Designing an antibody Fv against the bacterial protein HigA

The target, killer suppression protein HigA, has this sequence: MDIVFESSKFEEECNNQRLLVKNHGADRAKRIRKRLDHLRYYANVLEDMRNLPGRCHELIHDRAGQLALDLDHPYRLIFEPADESIPTKSDGGLDWNQVTAVRIIGVENYHGK

The starting antibody Fv is: VH: EVQLQQSGAELVKPGASVKLSCTASGFTYNSYYMHWVKQRPEQGLEWIGRIYTGNGKTKYDPKFQGKATITADTSSNSAYLQLSSLTSEDTAVYYCSRFEGKSARAYWGQGTLVTVSA VL: DIQMTQSPSSLSASLGGKVTITCKASQDITDLLAWYQHKPGKGPRLLIHYTNRLQPGIPSRFSGSGSGRDYSFSISNLEPEDIATYYCLQLYQPYTFGGGTKLEIK

This is the structural model for those sequences.
Amino acid sequence: MDIVFESSKFEEECNNQRLLVKNHGADRAKRIRKRLDHLRYYANVLEDMRNLPGRCHELIHDRAGQLALDLDHPYRLIFEPADESIPTKSDGGLDWNQVTAVRIIGVENYHGK
Amino acid sequence: EVQLQQSGAELVKPGASVKLSCTASGFTYNSYYMHWVKQRPEQGLEWIGRIYTGNGKTKYDPKFQGKATITADTSSNSAYLQLSSLTSEDTAVYYCSRFEGKSARAYWGQGTLVTVSA
Amino acid sequence: DIQMTQSPSSLSASLGGKVTITCKASQDITDLLAWYQHKPGKGPRLLIHYTNRLQPGIPSRFSGSGSGRDYSFSISNLEPEDIATYYCLQLYQPYTFGGGTKLEIK
Repeated sequence: MDIVFESSKFEEECNNQRLLVKNHGADRAKRIRKRLDHLRYYANVLEDMRNLPGRCHELIHDRAGQLALDLDHPYRLIFEPADESIPTKSDGGLDWNQVTAVRIIGVENYHGK
Repeated sequence: EVQLQQSGAELVKPGASVKLSCTASGFTYNSYYMHWVKQRPEQGLEWIGRIYTGNGKTKYDPKFQGKATITADTSSNSAYLQLSSLTSEDTAVYYCSRFEGKSARAYWGQGTLVTVSA
Repeated sequence: DIQMTQSPSSLSASLGGKVTITCKASQDITDLLAWYQHKPGKGPRLLIHYTNRLQPGIPSRFSGSGSGRDYSFSISNLEPEDIATYYCLQLYQPYTFGGGTKLEIK
């Protein structure tokens, strides 16, 4: 599916293996690359990410509209739908079968660091 | 019961076209992948392509572009494989497969034999 | 275009034994690999998704492992119903099957 980045700094990190490892460590860098490759090359729509490890899920409350993929604990890759019109089901929930683009927000510590 | 039922065997002449069908029953889901796979006698499996019924988009192995056309009709829960300009190389069993992303499950039809003979 | 090299092309083994089949990808496929069983007159059967995740109803004597470009599939405690051809399938689109491994049991 299509990927865009909110942060040009993080985009630069993801496009430079040495920089990614420097800023995140080897294990986290490997997981970031894997999650991005799966989003970019495996998934046609967001629903496809349910087939893979990483526990792809929507965030709630003050984070509603964002999604997370697990990295090394306690870190997560945060992203959101980037389609021109955000697809919803009849009940108003996000229609994962119609999400074809995502915006990568960044890496976040699960405990709010 | 979840089931994929494929159309019957075809005996066709070189240069003709054929359209194979695959009908799903027992599913409650309208957005899915339908894949098509070819197996020639004493040969391995070859992925032909797929359609995603959620948006109608197709993808093909480059070897089958121009040979194969995959379509779907969600109102009848059916997908189709059309093969054009048939040659002896097209003699094979053709399988449909429905892949459900959420559960990582694959369901397969029984196969359809296409025989291309003068 | 990703090439999959599957080895061996055929195997002969005894009941109760163990066999191992390998697939090598032409590039890193980030664990995106499935294993299929195919018997004559039937559709292929998905055994393993994402390198090592057994499908529901598949016996634990089937297993998968690997990473990067190098992947393995094993069957332990071989039973007569395991006579089949086995395929790996890489899941970067467009998909590519390995050449297959024909398993016979003596």

The site combines helical residues of HigA (Lys34, Asp37, His38, Tyr41, Tyr42, Glu47, Asp48, Arg50, Asn51) with loop residues (Asn44, Val45, Leu52, Pro53, Asn97, Gln98, Thr100). At the start, the light chain covers the target's Lys34 to Tyr42 along with Leu52 and Pro53, while the heavy chain meets Asn44 to Asn51 and the Asn97 loop. Residues are numbered sequentially along each chain, not by an antibody scheme.

All structures and outcomes here are computational predictions, not experimental measurements. Each trial mutates the running best and is compared with it.

1. What happens when heavy-chain Y29H is combined with light-chain L32F and Y50F? The design ranks far worse, and the model cannot place it reliably. In the starting design, heavy-chain Tyr29 hydrogen-bonds to the target's Asn97, light-chain Leu32 nestles against the target's His38, Tyr42 and Leu52, and light-chain Tyr50 covers His38, Leu52 and Pro53. A shorter ring, added bulk or a missing hydroxyl could each be responsible.

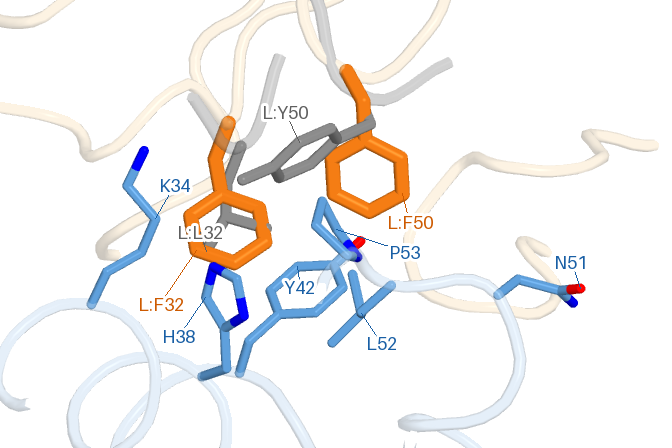
Light-chain L32F and Y50F near the target's His38, Tyr42, Leu52 and Pro53, with old side chains gray, new ones orange and target residues blue. Dashes in these pictures mark polar contacts in a single prediction; the text goes by what most predictions agree on, which may be fewer bonds.

2. How do heavy-chain Y52R in CDR-H2 and S103A in CDR-H3 fare? Predicted binding is greatly reduced, with no trustworthy pose. Tyr52 lies against the target's Val45 and hydrogen-bonds to Asn97, including its backbone, whereas Ser103 only grazes the target's Asn51. Trading that ring for a flexible, charged arginine is the likelier cause, though the mutations are not separated.

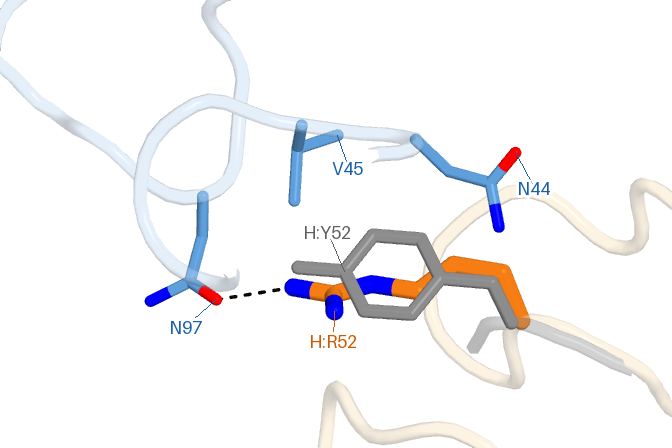
Heavy-chain Y52R beside the target's Asn44, Val45 and Asn97.

3. What does heavy-chain F99W do in CDR-H3? It ranks better and becomes the running best. Phe99 only brushes the target's Tyr42 and Asn51, Trp99 makes no lasting contact with HigA, and light-chain Thr30 stops resting on the target's Asp37. These contacts do not explain the gain. The larger ring may support the antibody's own loops, but that is conjecture.

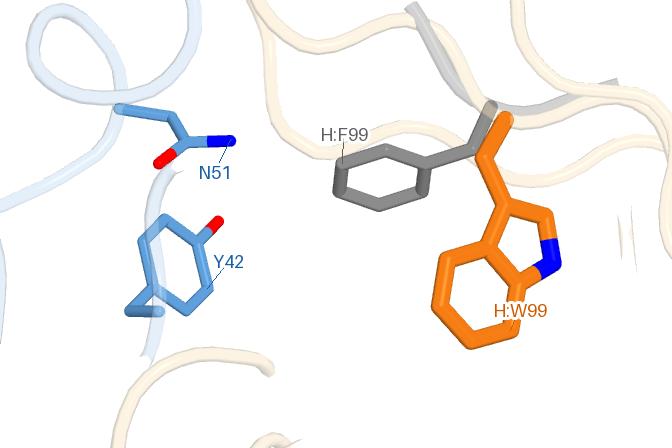
Heavy-chain F99W with the target's Tyr42 and Asn51.

4. With Trp99 in place, what comes of heavy-chain Y33K and light-chain L32Y? The calculation strongly disfavors the pair and finds no dependable pose. Heavy-chain Tyr33 both leans on and hydrogen-bonds to the target's Asn44 and Asp48. Lysine might pair with the aspartate, but it lacks the flat ring. Meanwhile, tyrosine may crowd the space that light-chain Leu32 fills, so either mutation could account for the loss.

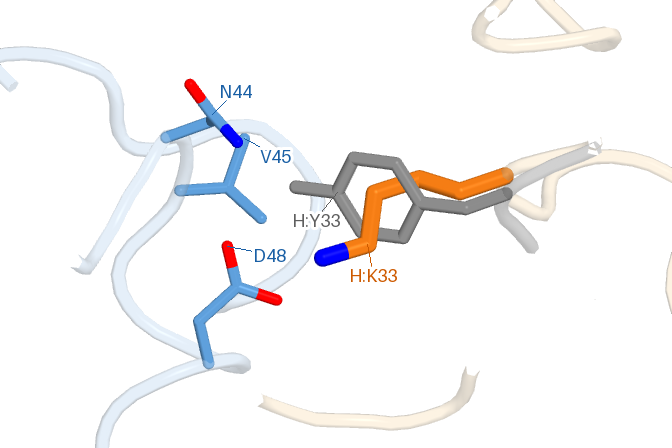
Heavy-chain Y33K, laid onto the earlier pose, near the target's Asn44, Val45 and Asp48.

5. What is the effect of light-chain Y50S in CDR-L2? Predicted affinity falls. Tyr50 spreads over the target's His38, Leu52 and Pro53, while serine just skims Asn51, Leu52 and Pro53. Light-chain Thr30 regains contact with the target's Asp37 and light-chain Tyr92 hydrogen-bonds to it, but this does not compensate. The largely nonpolar patch seems to need a broad side chain over it.

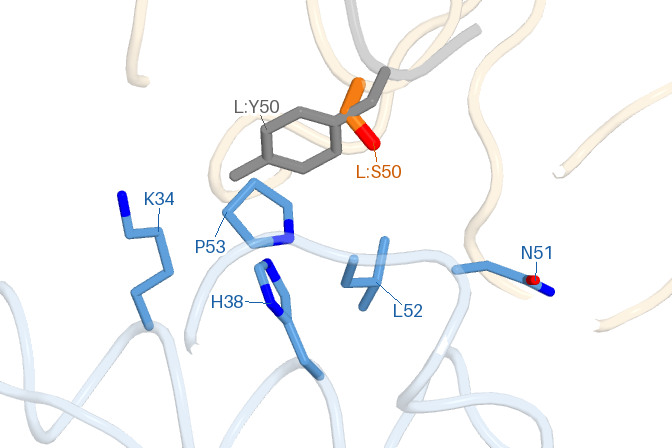
Light-chain Y50S near the target's His38, Asn51, Leu52 and Pro53.

6. Where do light-chain T30D, Y50I and Y92D leave the design? It ranks far worse, and its placement becomes uncertain. Thr30 hydrogen-bonds to the target's His38, Tyr50 covers the target's Leu52 patch, and Tyr92 rests against the target's Tyr41. The trial removes two rings and puts two negative charges near the target's Asp37. Lost packing and repulsion are both plausible causes.

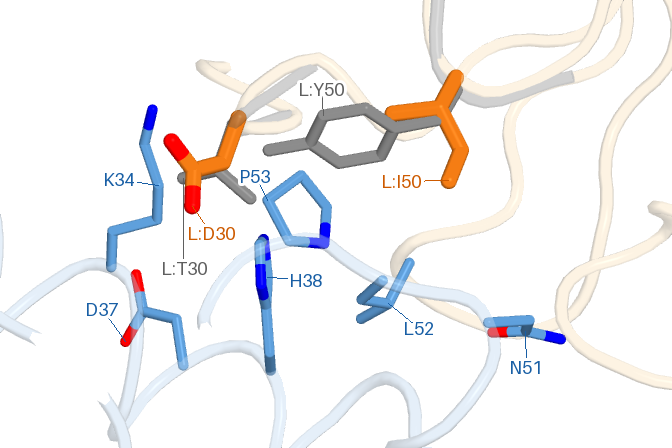
Light-chain T30D and Y50I, laid onto the earlier pose, near the target's Asp37, His38, Leu52 and Pro53.

7. What follows from heavy-chain A104G in CDR-H3? Predicted binding is essentially unchanged, so the running best keeps alanine. Its methyl group sits against the target's Asn51, which glycine hardly reaches, and light-chain Thr30 and Tyr92 pick up contacts with the target's Asp37. The methyl seems to contribute little, or its loss is offset.

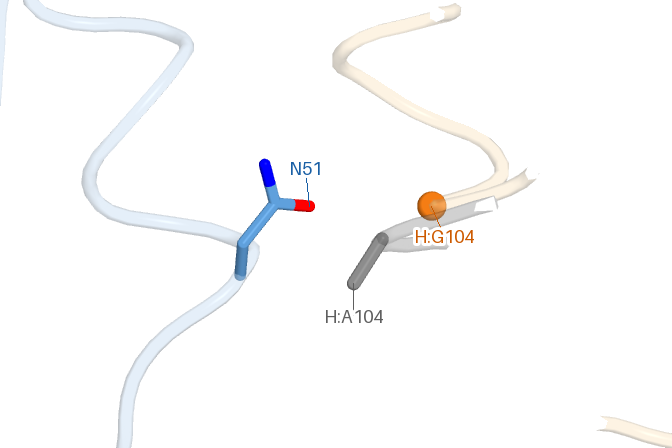
Heavy-chain A104G beside the target's Asn51.

8. How does light-chain L32W fare in CDR-L1? Predicted affinity falls sharply, and the model settles on no reliable complex. Leu32 fits among the target's His38, Tyr42 and Leu52, where tryptophan is probably too large. This single mutation also makes crowding a more credible reading of trials 1 and 4, which put other rings here.

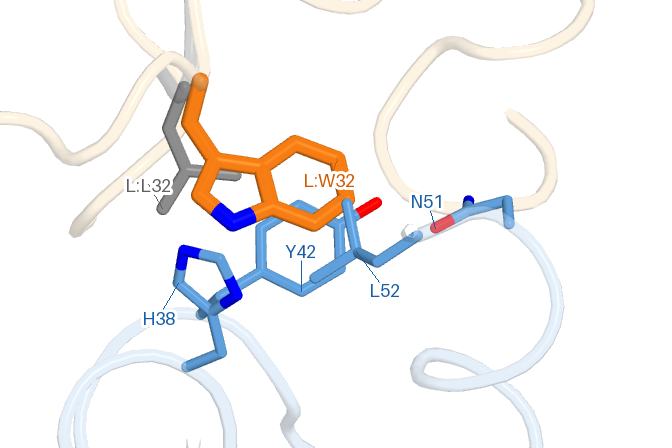
Light-chain L32W, laid onto the earlier pose, among the target's His38, Tyr42 and Leu52.

9. What about heavy-chain Y52L together with light-chain Y92F? The pair ranks far worse. Leu52 of the heavy chain still meets the target's Val45 but cannot hydrogen-bond to Asn97, and heavy-chain Gly54 loses its backbone bond to the target's Gln98. Light-chain Phe92 keeps the contact with the target's Tyr41. The contacts point to a loosened hold on the Asn97 loop, although neither mutation is isolated here.

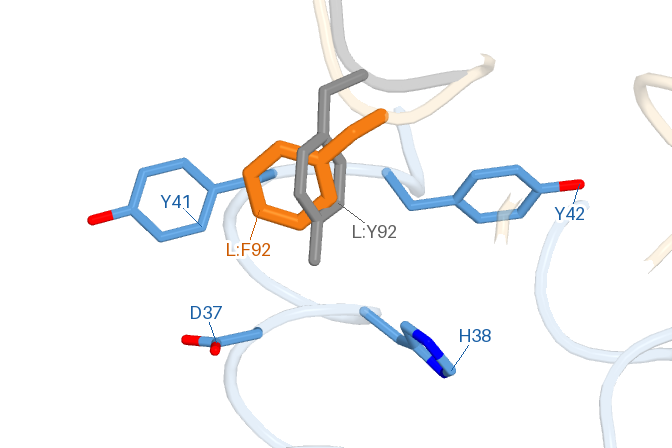
Light-chain Y92F near the target's Asp37, His38, Tyr41 and Tyr42.

10. What do heavy-chain N30D in CDR-H1 and G101N in CDR-H3 bring? Predicted binding is improved, and both are carried forward. Gly101 offers only a backbone hydrogen bond to the target's Asn51. Asn101 keeps it, lies against the target's Glu47 and Asp48, and hydrogen-bonds to Asp48 and Asn97. Light-chain His49 also gains a bond to the Asn51 backbone. An amide that both donates and accepts hydrogen bonds suits this polar spot. Heavy-chain position 30 has no stable target contact before or after, so Asn101 is the likelier contributor, though it is not tested alone.

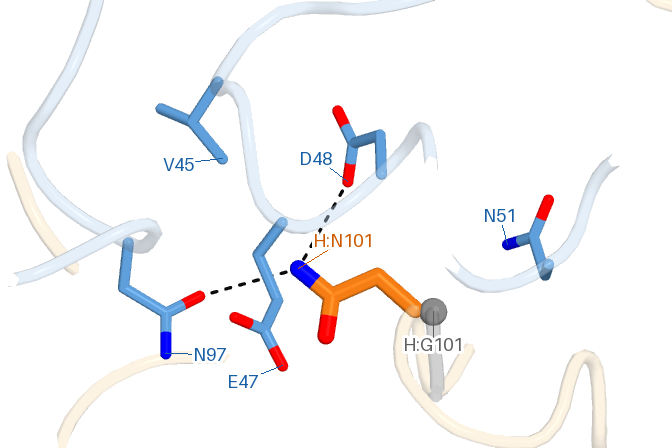
Heavy-chain G101N among the target's Glu47, Asp48, Asn51 and Asn97.

11. How does the calculation treat heavy-chain R50W, Y52N and G54F, all in CDR-H2? It disfavors them. Trp50 presses on the target's Asn44, which arginine only grazes, and Phe54 trades glycine's backbone bond to the target's Gln98 for packing. However, Asn52 keeps none of tyrosine's hold on the target's Val45 and Asn97, and heavy-chain Asn101 also loses its bond to Asn97. New contacts, including heavy-chain Tyr32 against Asn97, apparently fail to repay these losses.

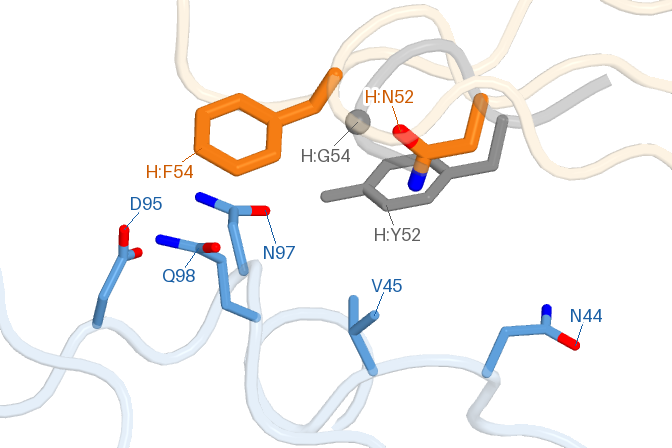
Heavy-chain Y52N and G54F near the target's Asn44, Val45, Asn97 and Gln98.

12. What results from light-chain T30S, R53Y and Q93G? Predicted affinity rises, and all three join the running best. Ser30 keeps the backbone bond to the target's His38, gives up threonine's side-chain bond to it and its contact with Lys34, and hydrogen-bonds to Asp37. Tyr53 replaces arginine against the target's Pro53, a natural partner for an aromatic ring. Gly93 drops glutamine's faint contact with the target's Tyr41 and Tyr42, while light-chain Tyr92 now also rests on Asp37. The credit cannot be divided.

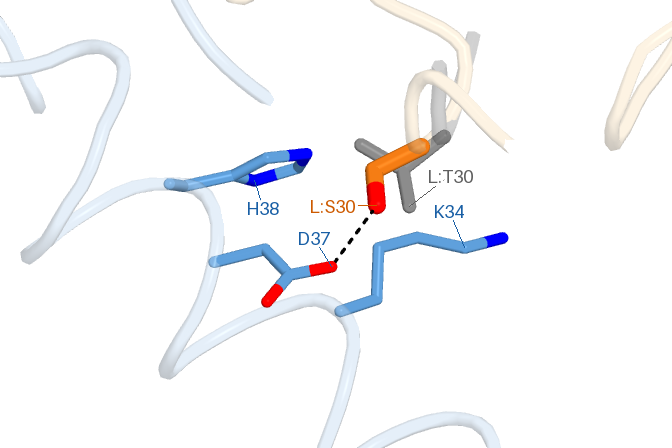
Light-chain T30S beside the target's Lys34, Asp37 and His38.

13. How does light-chain L32W behave in this updated background? It again ranks far worse, without a credible pose. Leu32 still sits among the target's His38, Tyr42 and Leu52, and the nearby changes seem to have opened no room for tryptophan.

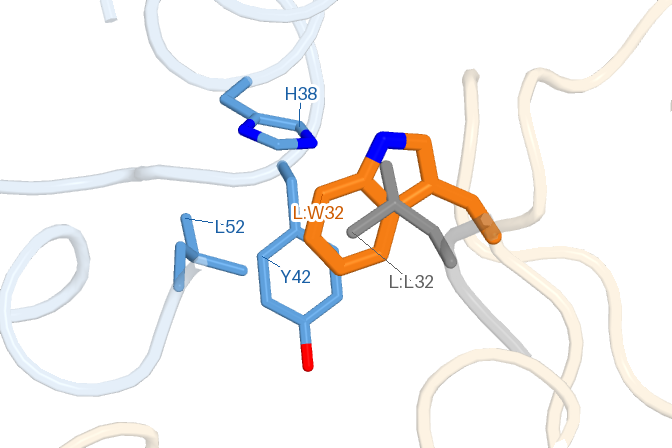
Light-chain L32W with the target's His38, Tyr42 and Leu52.

14. What happens with heavy-chain G54T and A104G? The ranking hardly moves, and neither is kept. Thr54 loses the backbone bond to the target's Gln98, and Gly104 loses most of the contact with its Asn51. Elsewhere, heavy-chain Ser31 switches from packing to hydrogen bonding with the target's Asn97, and heavy-chain Arg50 bonds to its Asn44. These small exchanges may cancel out.

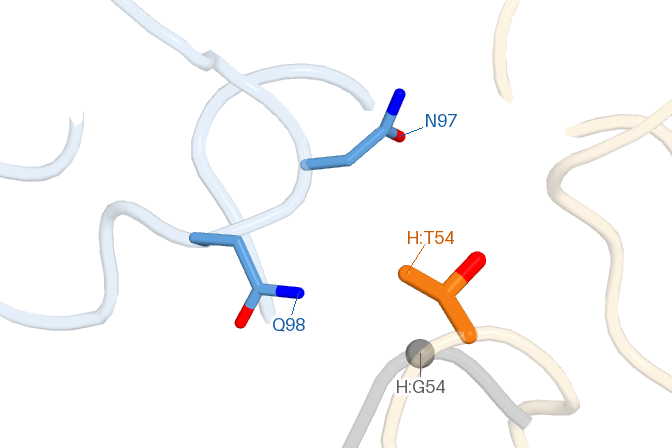
Heavy-chain G54T near the target's Asn97 and Gln98.

15. What comes of heavy-chain R50A and Y52F with light-chain S30N? Predicted binding drops steeply. Light-chain Asn30 reproduces serine's bonds to the target's Asp37 and His38, and heavy-chain Ala50 gives up only a marginal contact with the target's Asn44. Heavy-chain Phe52 still meets the target's Val45, but without a hydroxyl it makes no bond to Asn97. That is the leading suspect, consistent with the other replacements of Tyr52, though none comes alone.

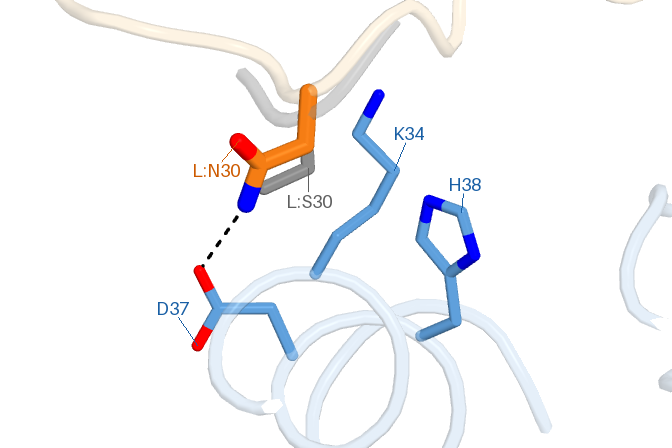
Light-chain S30N beside the target's Lys34, Asp37 and His38.

16. How do heavy-chain R50E and light-chain Y50T and Y92E perform together? The calculation strongly disfavors them, and the antibody shifts on the target. Light-chain Thr50 meets the target's Asn51 instead of His38, Leu52 and Pro53. Light-chain Glu92 leaves the target's Asp37 and Tyr41 for a salt bridge with Lys34, and heavy-chain Glu50 makes no lasting contact. Heavy-chain Tyr52 slides from the target's Val45 to Asn44 and loses its bond to the Asn97 backbone. The new salt bridge appears a poor trade for the lost ring contacts.

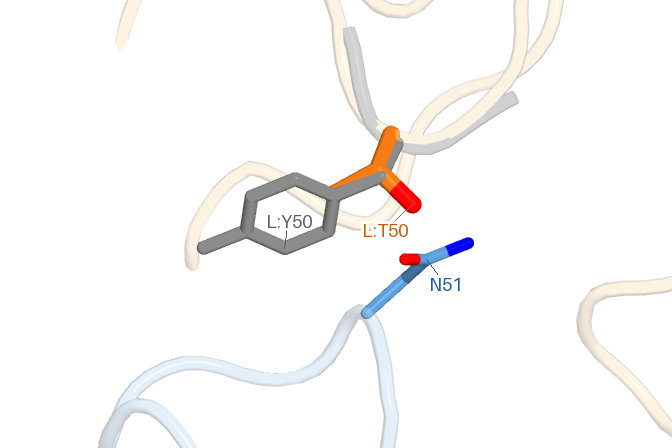
Light-chain Y50T near the target's Asn51, with the old binder laid onto the new pose.

17. What does light-chain Y92F do by itself in CDR-L3? Predicted affinity holds about level, and tyrosine stays. Phenylalanine lies against the target's Asp37 and Tyr41 just as tyrosine does, so the hydroxyl looks dispensable. Although the background differs, this points further to heavy-chain Y52L as the cause in trial 9.

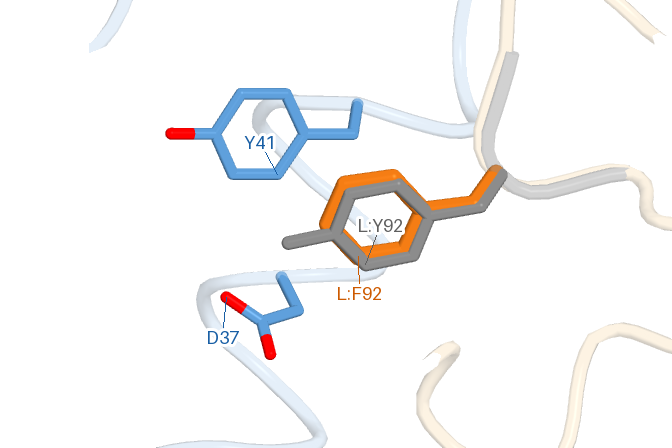
Light-chain Y92F against the target's Asp37 and Tyr41.

18. What is the effect of heavy-chain S103N in CDR-H3? The design ranks about the same, and serine is retained. Neither side chain keeps up a contact with HigA, which probably explains why this modest polar swap matters so little.

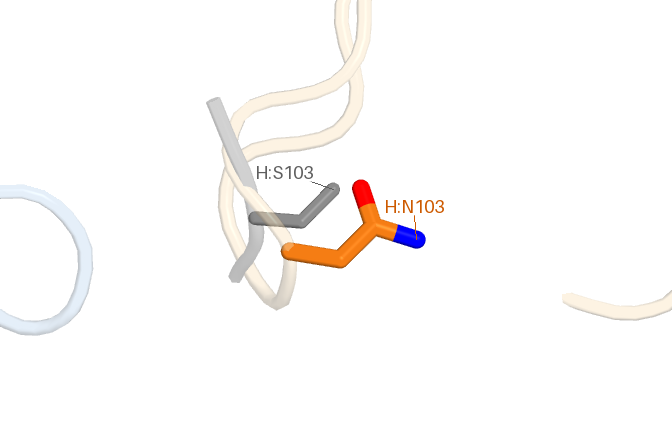
Heavy-chain S103N, with no target residue close enough to be drawn.

The overall best is the design from trial 12, carrying heavy-chain N30D, F99W and G101N and light-chain T30S, R53Y and Q93G. It ranks far better than the start, and its interface is predicted with confidence.

Its sequence is: VH: EVQLQQSGAELVKPGASVKLSCTASGFTYDSYYMHWVKQRPEQGLEWIGRIYTGNGKTKYDPKFQGKATITADTSSNSAYLQLSSLTSEDTAVYYCSRWENKSARAYWGQGTLVTVSA VL: DIQMTQSPSSLSASLGGKVTITCKASQDISDLLAWYQHKPGKGPRLLIHYTNYLQPGIPSRFSGSGSGRDYSFSISNLEPEDIATYYCLQLYGPYTFGGGTKLEIK

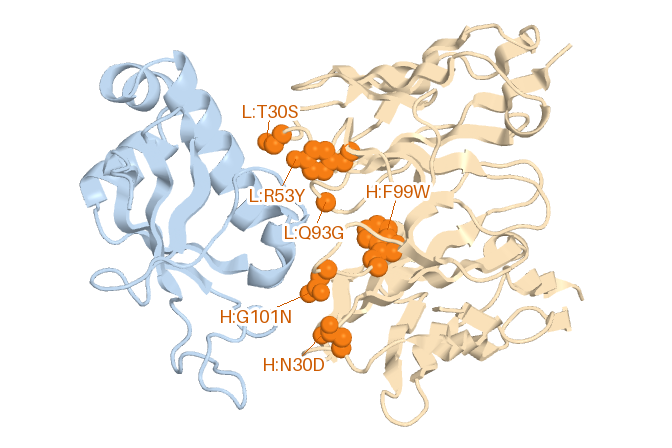
The whole final complex, with the target pale blue, the binder pale orange and side chains that differ from the start as orange spheres.

On the light chain, the predictions favor a compact hydrophobic leucine at 32, among the target's His38, Tyr42 and Leu52, and a broad tyrosine at 50, over His38, Leu52 and Pro53. Position 92 takes either tyrosine or phenylalanine against the target's Tyr41. The best design also has a small polar serine at 30 for the target's Asp37 and His38, tyrosine at 53 against Pro53, and Asp31 in a salt bridge with Lys34.

On the heavy chain, they favor side chains that both pack and hydrogen-bond: Tyr33 at the target's Asn44 and Asp48, Tyr52 between Val45 and Asn97, and Asn101 among Glu47, Asp48, Asn51 and Asn97. This evidence comes from combined mutations. Tryptophan is favored at heavy-chain 99 for reasons the contacts leave open, while positions 103 and 104 tolerate the small changes tried.

The predictions argue against large rings at light-chain 32, smaller side chains at light-chain 50, and replacing heavy-chain Tyr52. More tentatively, they discourage exchanging interface tyrosines for charged residues, since every design that does so ranks far worse.